Substitutions in a minibinder designed against archaeal Gar1

The target was Gar1, a protein of the H/ACA RNA-protein complex, from an unclassified Candidatus Bathyarchaeota archaeon. Its site comprised several strands and their adjoining loops, with both polar and hydrophobic side chains.

Target sequence, possibly a single domain: MKRLQRVGHVLHLSSNRNLIVRAEGRLPKIGWKAVDENLKVVGEIFDIIGPVSSPYISIRPKTQNIESFVGKPVYVIVPSHEREKRKR

Starting sequence of the 73-residue binder: MKEKREKLKELAEELLENPKDPELLEEIINLIRELSEDSKVPFYYSRNSGWDFAETIAREILEYGPEEFFEEQ

The two are predicted to dock like this:
Amino acid sequence: MKRLQRVGHVLHLSSNRNLIVRAEGRLPKIGWKAVDENLKVVGEIFDIIGPVSSPYISIRPKTQNIESFVGKPVYVIVPSHEREKRKR
Amino acid sequence: MKEKREKLKELAEELLENPKDPELLEEIINLIRELSEDSKVPFYYSRNSGWDFAETIAREILEYGPEEFFEEQ
């Protein structure tokens, strides 16, 4: 079973049209799928940047109307563990 | 250190006015590396072109001041 992990809310859209989020908790991994609170696909984790103590997440969008996400929360889907002993 | 933080603020203003200037991008990233080393505040650096990194830090510095990222003085 998959579960959601909150990343934070979208601060702004970069000039490359990526969504920038200030991370609020555990960091997601590059390539993880990002969704909104209704499990609608937003995009995927593209980059992790900024101070180690207060990082920012760049999300490459995979949907339309990306401006509407500014100010809204974003989550990542965390895979369930039955055989995930090989994450390195 | 104070001079580098003021320079970073100036470069941040320039970047947001000229967001596709690669010389400015490189200058900002290099200055952030210097400030990070001087202050012992570690950073995650971009795995890509660095535009999202530089623009994000620039916006936050202009909003909150450079001291927010490199220790309060």

All structures and binding effects described here came from computation, not measurement. Target residues are labelled as Gar1 throughout; all others belong to the binder.

In the starting design, the loop from Pro42 to Asn48 ran along Gar1 residues 46 to 52. The third helix lay across the neighbouring strands, with Asp52 hydrogen-bonded to Gar1 Ser14, Asn18 and Ser58, and Glu60 paired with Gar1 Arg22. A script made each variant from the parent sequence, meaning the best design at that point.

1. Lysine 9 was changed to glutamate, proline 19 to phenylalanine and serine 46 to proline. The variant looked like a better binder than the parent sequence in the prediction. Position 46 exchanged a hydrogen bond to Gar1 Asp47 for packing against Gar1 Ile49. Nearby, Arg47 reached Gar1 Ile30, Ser49 bonded to Gar1 Asn16, and Asn48 now bonded to Gar1 Asp47 through its backbone. Positions 9 and 19 had no stable target contact, so proline may have helped by stiffening the loop, although its effect was not isolated. All three substitutions were carried forward.

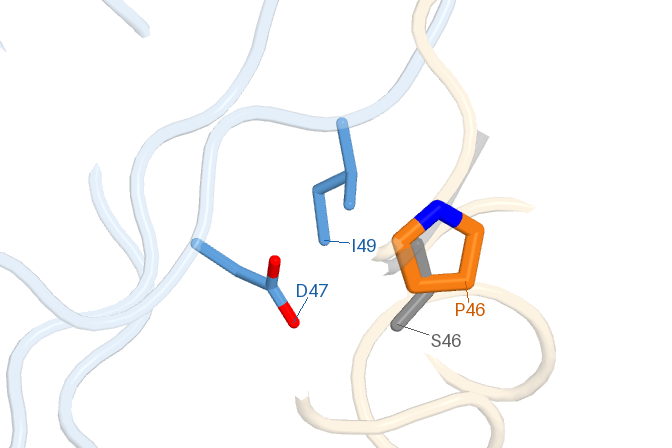
Serine 46 to proline beside Gar1 Asp47 and Ile49, with the old side chain gray, the new one orange and target residues blue. In every panel, a dashed line is a polar contact in that particular model; the text follows the consensus of the predictions, so the two can differ.

2. Given phenylalanine 19 to proline, tyrosine 45 to phenylalanine and glutamate 60 to histidine, binding was expected to diminish. His60 kept a hydrogen bond to Gar1 Tyr56 but lost the packing against that ring and the salt bridge to Gar1 Arg22. Pro46 also lost its contact with Gar1 Ile49. Since positions 19 and 45 had little or no contact, the missing negative charge was a plausible cause. The parent sequence was retained.

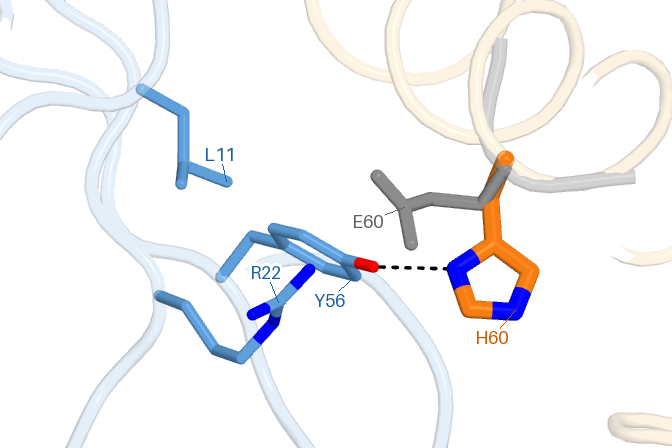
Glutamate 60 to histidine, with Gar1 Leu11, Arg22 and Tyr56.

3. Proline 46 was changed to lysine, asparagine 48 to tryptophan and serine 49 to histidine. Relative to the parent sequence, this variant was predicted to bind far worse. Asn48 and Ser49 had supplied hydrogen bonds to Gar1 Asn16, Phe46 and Asp47, whereas their larger replacements made no lasting contact. Lys46 only grazed Gar1 Ile49, and Arg47 left Gar1 Ile30. The combination apparently spoiled the fit of the loop and was discarded.

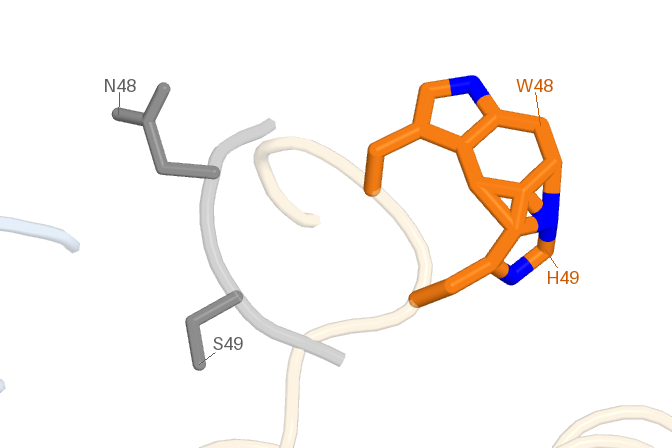
Asparagine 48 to tryptophan and serine 49 to histidine, with the old binder superimposed on the new pose.

4. Arginine 47 to lysine was judged neutral for predicted binding, and the parent sequence stood. Both residues rested against Gar1 Ile30 and made a backbone hydrogen bond to Gar1 Asp47. Lysine has a similar aliphatic stem, and neither contact appeared to need the guanidinium group.

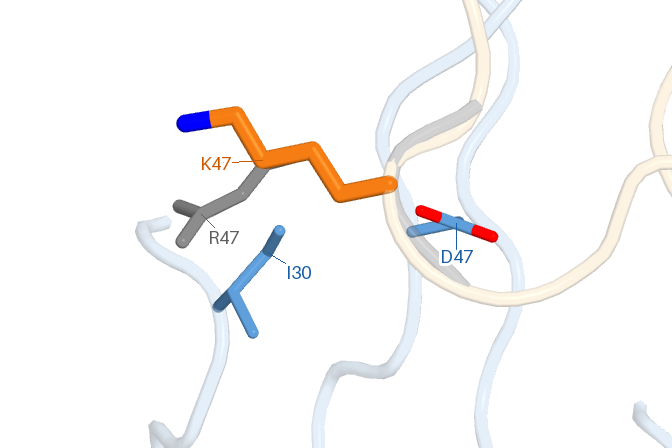
Arginine 47 to lysine, with Gar1 Ile30 and Asp47.

5. Leucine 15 was changed to phenylalanine, arginine 47 to glutamate and phenylalanine 69 to isoleucine. The computation suggested little change in affinity, and the set was not adopted. Glu47 preserved the contacts with Gar1 Ile30 and Asp47 despite the reversed charge, while position 15 stayed off the interface. Ile69 made only marginal contact with Gar1 Pro51, where phenylalanine had packed. Asp52 lost its packing and approached the like-charged Gar1 Asp47, but kept its hydrogen bonds, and Glu55 gained contact with Gar1 Ser14.

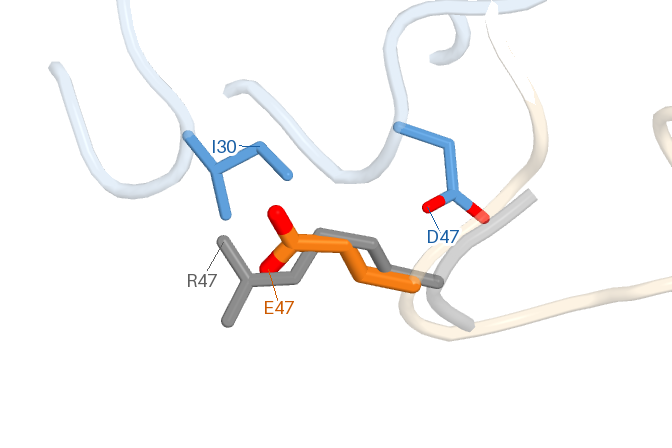
Arginine 47 to glutamate, with Gar1 Ile30 and Asp47.

6. Aspartate 52 to glutamine was predicted to be a large setback and was rejected. Glutamine still bonded to Gar1 Asn18 and Ser58, but its third hydrogen bond went to Gar1 Asn16 in place of Gar1 Ser14. Lys20 and Ser49 lost their own bonds to Gar1 Asn16, and Asn48 lost its bond to the Gar1 Phe46 backbone. The longer, uncharged side chain seemed to make its contacts at the expense of the surrounding polar network.

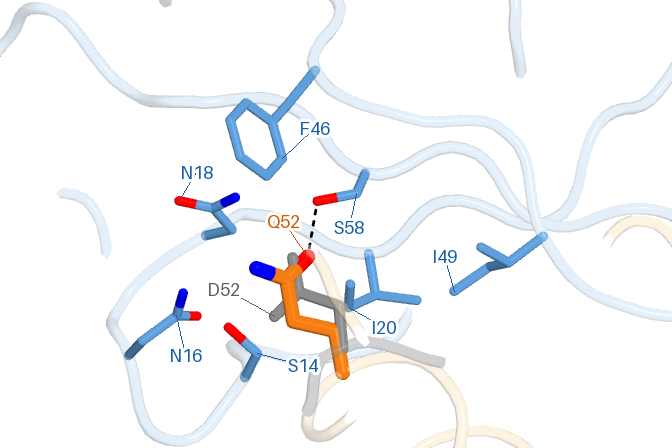
Aspartate 52 to glutamine, with Gar1 residues including Ser14, Asn16, Asn18 and Ser58.

7. The arginine 47 to glutamine variant looked, as modelled, like neither a better nor a worse binder than the parent sequence, which was kept. Packing against Gar1 Ile30 and the backbone bond to Gar1 Asp47 both persisted. This single substitution suggested that a positive charge was dispensable here, even next to an acidic target residue.

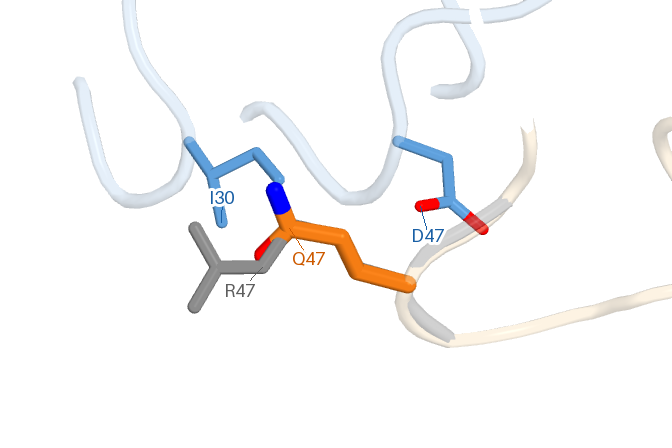
Arginine 47 to glutamine, with Gar1 Ile30 and Asp47.

8. With phenylalanine 43 changed to tryptophan, tyrosine 44 to leucine and serine 49 to histidine, binding was expected to be essentially unaltered. Trp43 still covered Gar1 Gly50 and Pro51. Leu44 no longer reached Gar1 Leu27 but retained the other hydrophobic contacts and the backbone bond to Gar1 Gly50. His49 traded hydrogen bonds to Gar1 Asn16 and Asp47 for packing against Gar1 Phe46, and the third helix added contacts with Gar1 Ser14 and Tyr56. Gains and losses may have balanced; none of the substitutions was kept.

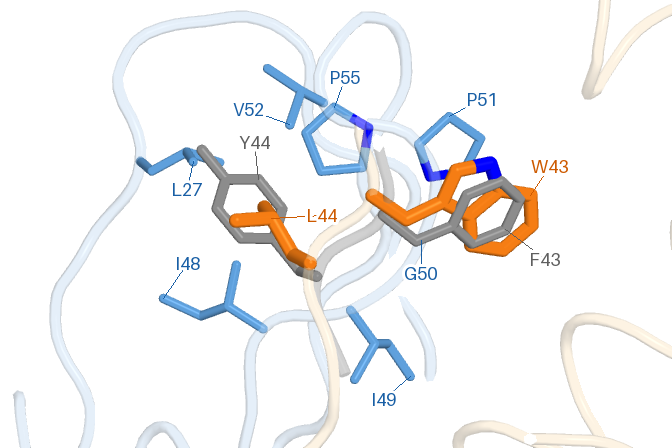
Tyrosine 44 to leucine and phenylalanine 43 to tryptophan, with Gar1 Leu27, Ile48 through Val52, and Pro55.

9. Phenylalanine 69 was changed to glycine. Relative to the parent sequence, the variant was computed to bind worse and was dropped. Packing against Gar1 Pro51 largely disappeared, but that had also happened with isoleucine in variant 5 without a net penalty. Glycine may additionally have loosened the fourth helix or removed hydrophobic bulk that supported the binder's fold.

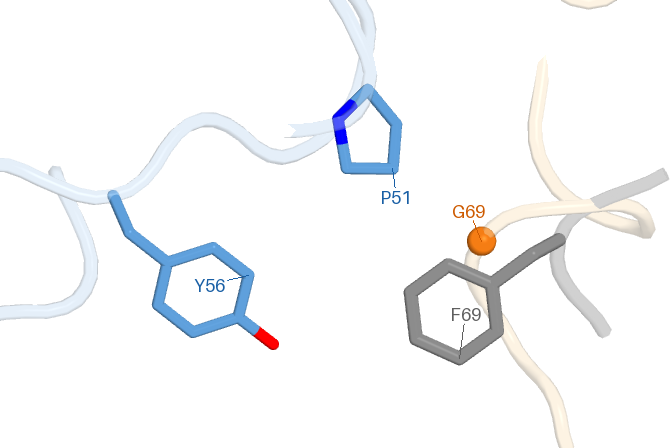
Phenylalanine 69 to glycine, with Gar1 Pro51 and Tyr56.

10. Phenylalanine 43 to asparagine was judged unfavorable for predicted binding and was not retained. Asparagine kept contact with Gar1 Gly50 but not with Gar1 Pro51, which both phenylalanine and tryptophan had covered. Aromatic rings stack well against proline, and a small polar amide was probably a poor replacement for that surface.

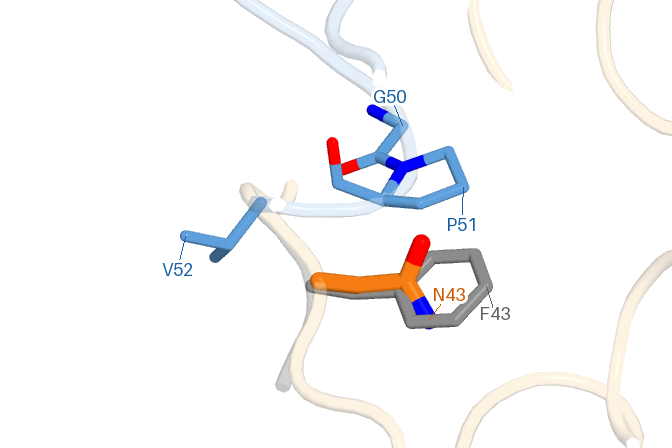
Phenylalanine 43 to asparagine, with Gar1 Gly50, Pro51 and Val52.

11. Leucine 25 was changed to glutamate, proline 46 to glycine and tyrosine 64 to asparagine. The computation pointed to a loss of affinity, leaving the parent sequence in place. Gly46 gave up packing against Gar1 Ile49 for a backbone bond to Gar1 Ile48. Asp52 lost its packing, although new hydrogen bonds formed to Gar1 Ser15 and Asn16. Greater loop flexibility was one possible cause; positions 25 and 64 had no stable target contact but could have affected the fold.

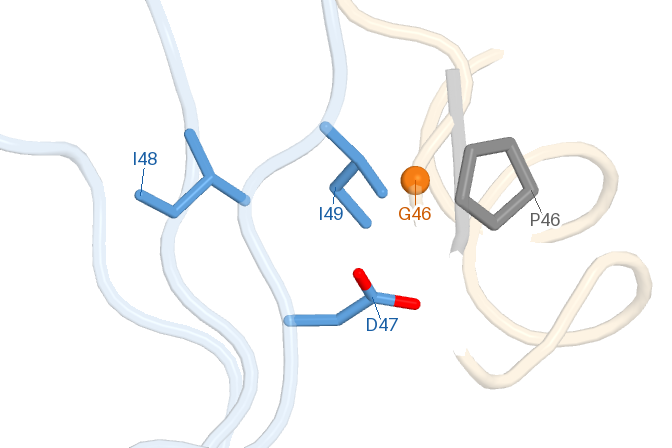
Proline 46 to glycine, with Gar1 Asp47, Ile48 and Ile49.

12. Isoleucine 57 to methionine was predicted to be an improvement. Isoleucine, in the third helix, had only brushed Gar1 Gly50 and Pro51. Methionine packed against that proline, while Phe69 ceased to do so. Its longer, unbranched side chain presumably reached this nonpolar surface more easily. The variant became the parent sequence.

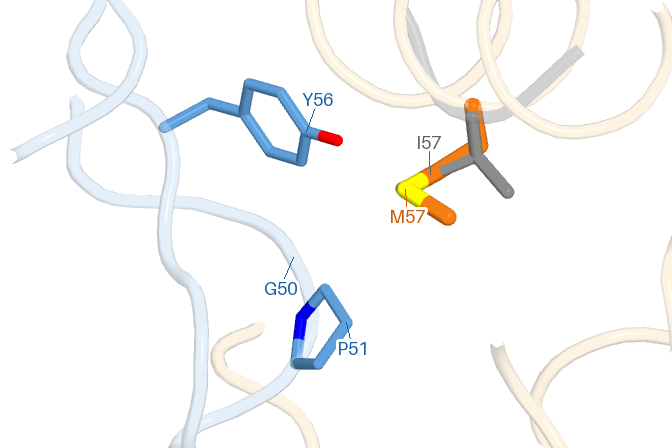
Isoleucine 57 to methionine, with Gar1 Gly50, Pro51 and Tyr56.

13. The aspartate 52 to alanine variant looked like a worse binder than the parent sequence in the prediction and was set aside. A methyl group could not replace the hydrogen bonds to Gar1 Ser14, Asn18 and Ser58. As with glutamine, the bonds from Lys20 and Ser49 to Gar1 Asn16 and from Asn48 to Gar1 Phe46 also vanished, suggesting that aspartate helped organize its neighbours.

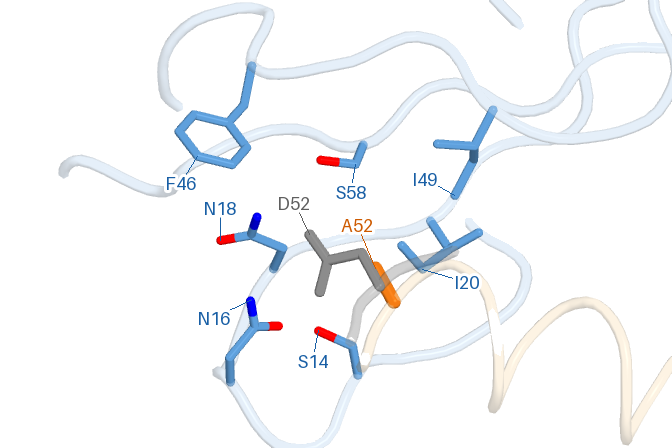
Aspartate 52 to alanine, with Gar1 residues including Ser14, Asn18, Ile20 and Ser58.

14. Given arginine 5 to leucine, tryptophan 51 to glutamine and glutamate 60 to histidine, weaker binding was expected, and the parent sequence was retained. Positions 5 and 51 had at most marginal contact. His60 again lacked the salt bridge to Gar1 Arg22 and the packing against Gar1 Tyr56. The parallel with variant 2 implicated position 60 without isolating it, since Lys20 also lost its bond to Gar1 Asn16 and Asp52 approached Gar1 Asp47.

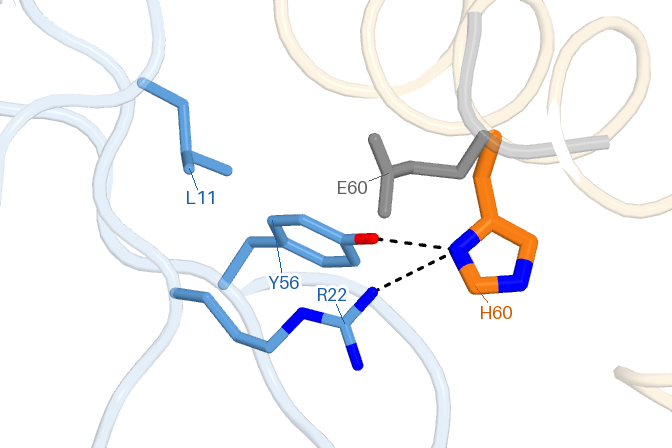
Glutamate 60 to histidine, beside Gar1 Leu11, Arg22 and Tyr56.

15. Proline 22 was changed to glutamate, serine 49 to asparagine and methionine 57 to isoleucine. Relative to the parent sequence, this variant was predicted to bind worse and was discarded. Position 22 stayed off the interface, but Ile57 gave up the packing against Gar1 Pro51, reversing variant 12. Asn49 still bonded to Gar1 Asn16, yet both it and Asn48 lost their backbone bonds to Gar1 Asp47, and Asn48 lost its bond to Gar1 Phe46. Either region could have contributed.

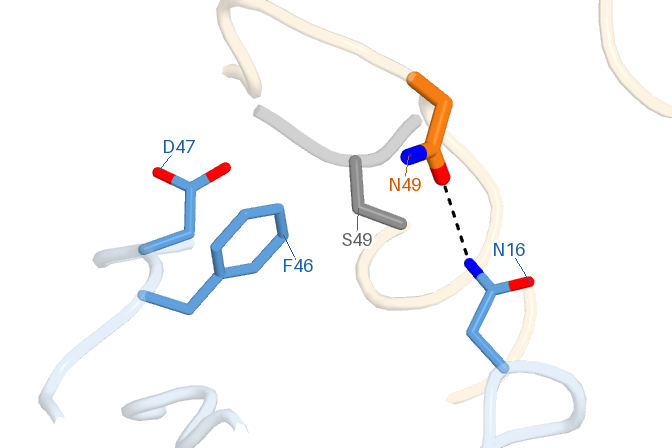
Serine 49 to asparagine, with Gar1 Asn16, Phe46 and Asp47.

16. Tyrosine 44 to methionine was judged neutral for modelled binding and was not adopted. Methionine lost contact with Gar1 Pro55 but still lay against Gar1 Leu27, Ile48, Ile49 and Val52, and kept the backbone bond to Gar1 Gly50. Together with leucine in variant 8, this suggested that hydrophobic bulk mattered more than an aromatic ring or hydroxyl group.

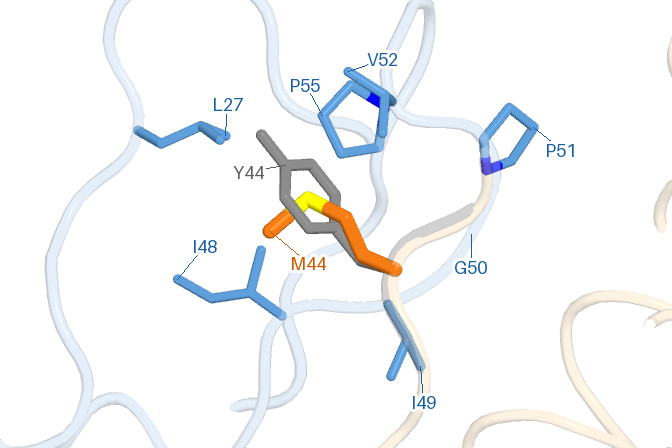
Tyrosine 44 to methionine, with Gar1 Leu27, Ile48 through Val52, and Pro55.

17. Arginine 47 was changed to lysine, now in the parent sequence containing Met57. The computation indicated no appreciable change in affinity, so arginine stayed. The contacts with Gar1 Ile30 and Asp47 were preserved, as in variant 4, and added packing between Asn48 and Gar1 Asp47 brought no evident benefit.

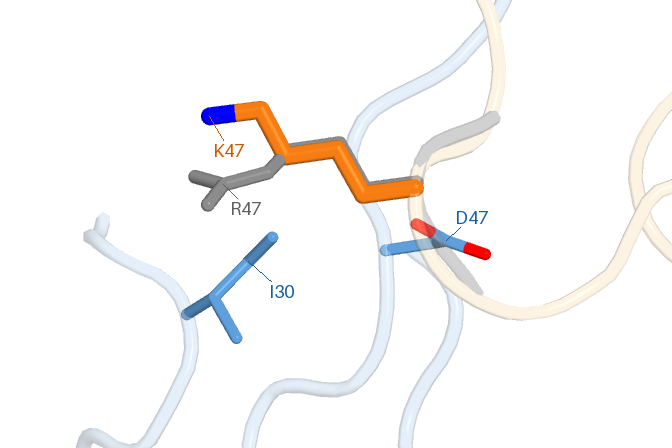
Arginine 47 to lysine, beside Gar1 Ile30 and Asp47.

18. Phenylalanine 43 to aspartate, arginine 47 to histidine and tyrosine 64 to phenylalanine were together predicted to be a large setback and were rejected. Asp43 no longer covered Gar1 Gly50 and Pro51, and made a backbone bond to Gar1 Val52 as Pro42 lost its hold there. His47 lost the Gar1 Ile30 and Asp47 contacts that every other replacement had preserved, while position 64 remained peripheral. A charge at a nonpolar patch and a ring replacing a flexible stem may both have disturbed the loop.

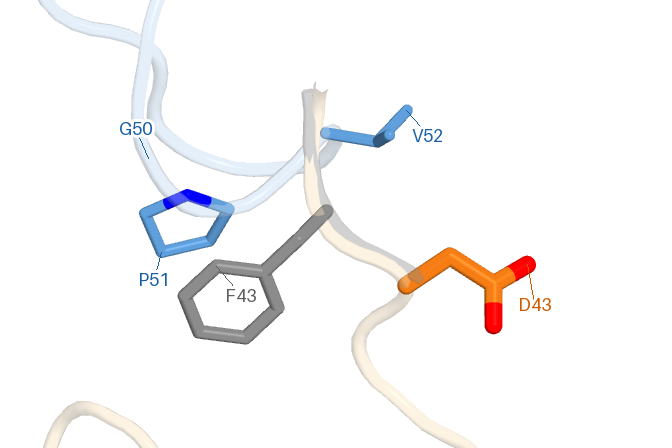
Phenylalanine 43 to aspartate, with Gar1 Gly50, Pro51 and Val52.

The best design was variant 12, which combined lysine 9 to glutamate, proline 19 to phenylalanine, serine 46 to proline and isoleucine 57 to methionine. It was predicted to bind far better than the starting design, and its interface was modelled with confidence.

Final sequence: MKEKREKLEELAEELLENFKDPELLEEIINLIRELSEDSKVPFYYPRNSGWDFAETMAREILEYGPEEFFEEQ

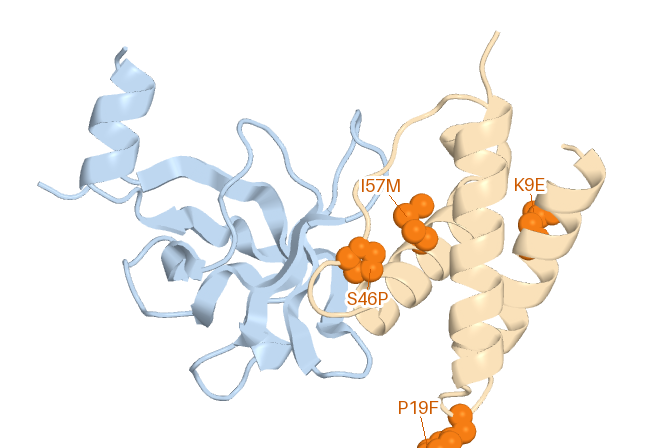
The final complex, with Gar1 pale blue, the binder pale orange and side chains that differ from the start as orange spheres.

Overall, the predictions favored nonpolar cover for Gar1 Ile48 through Val52: an aromatic ring at binder position 43, a large hydrophobic residue at 44, methionine over isoleucine at 57 and, less certainly, proline at 46. On the polar side they favored aspartate at 52, facing Gar1 Ser14, Asn18 and Ser58. Combined substitutions also supported keeping Glu60 opposite Gar1 Arg22 and preserving the loop's hydrogen bonds around Asn48. Position 47 accepted long, flexible side chains of any charge. The predictions argued against glutamine or alanine at 52, small polar residues at 43 and glycine at 69, and more tentatively against histidine at 47 or 60 and several bulky replacements at once in positions 46 to 49.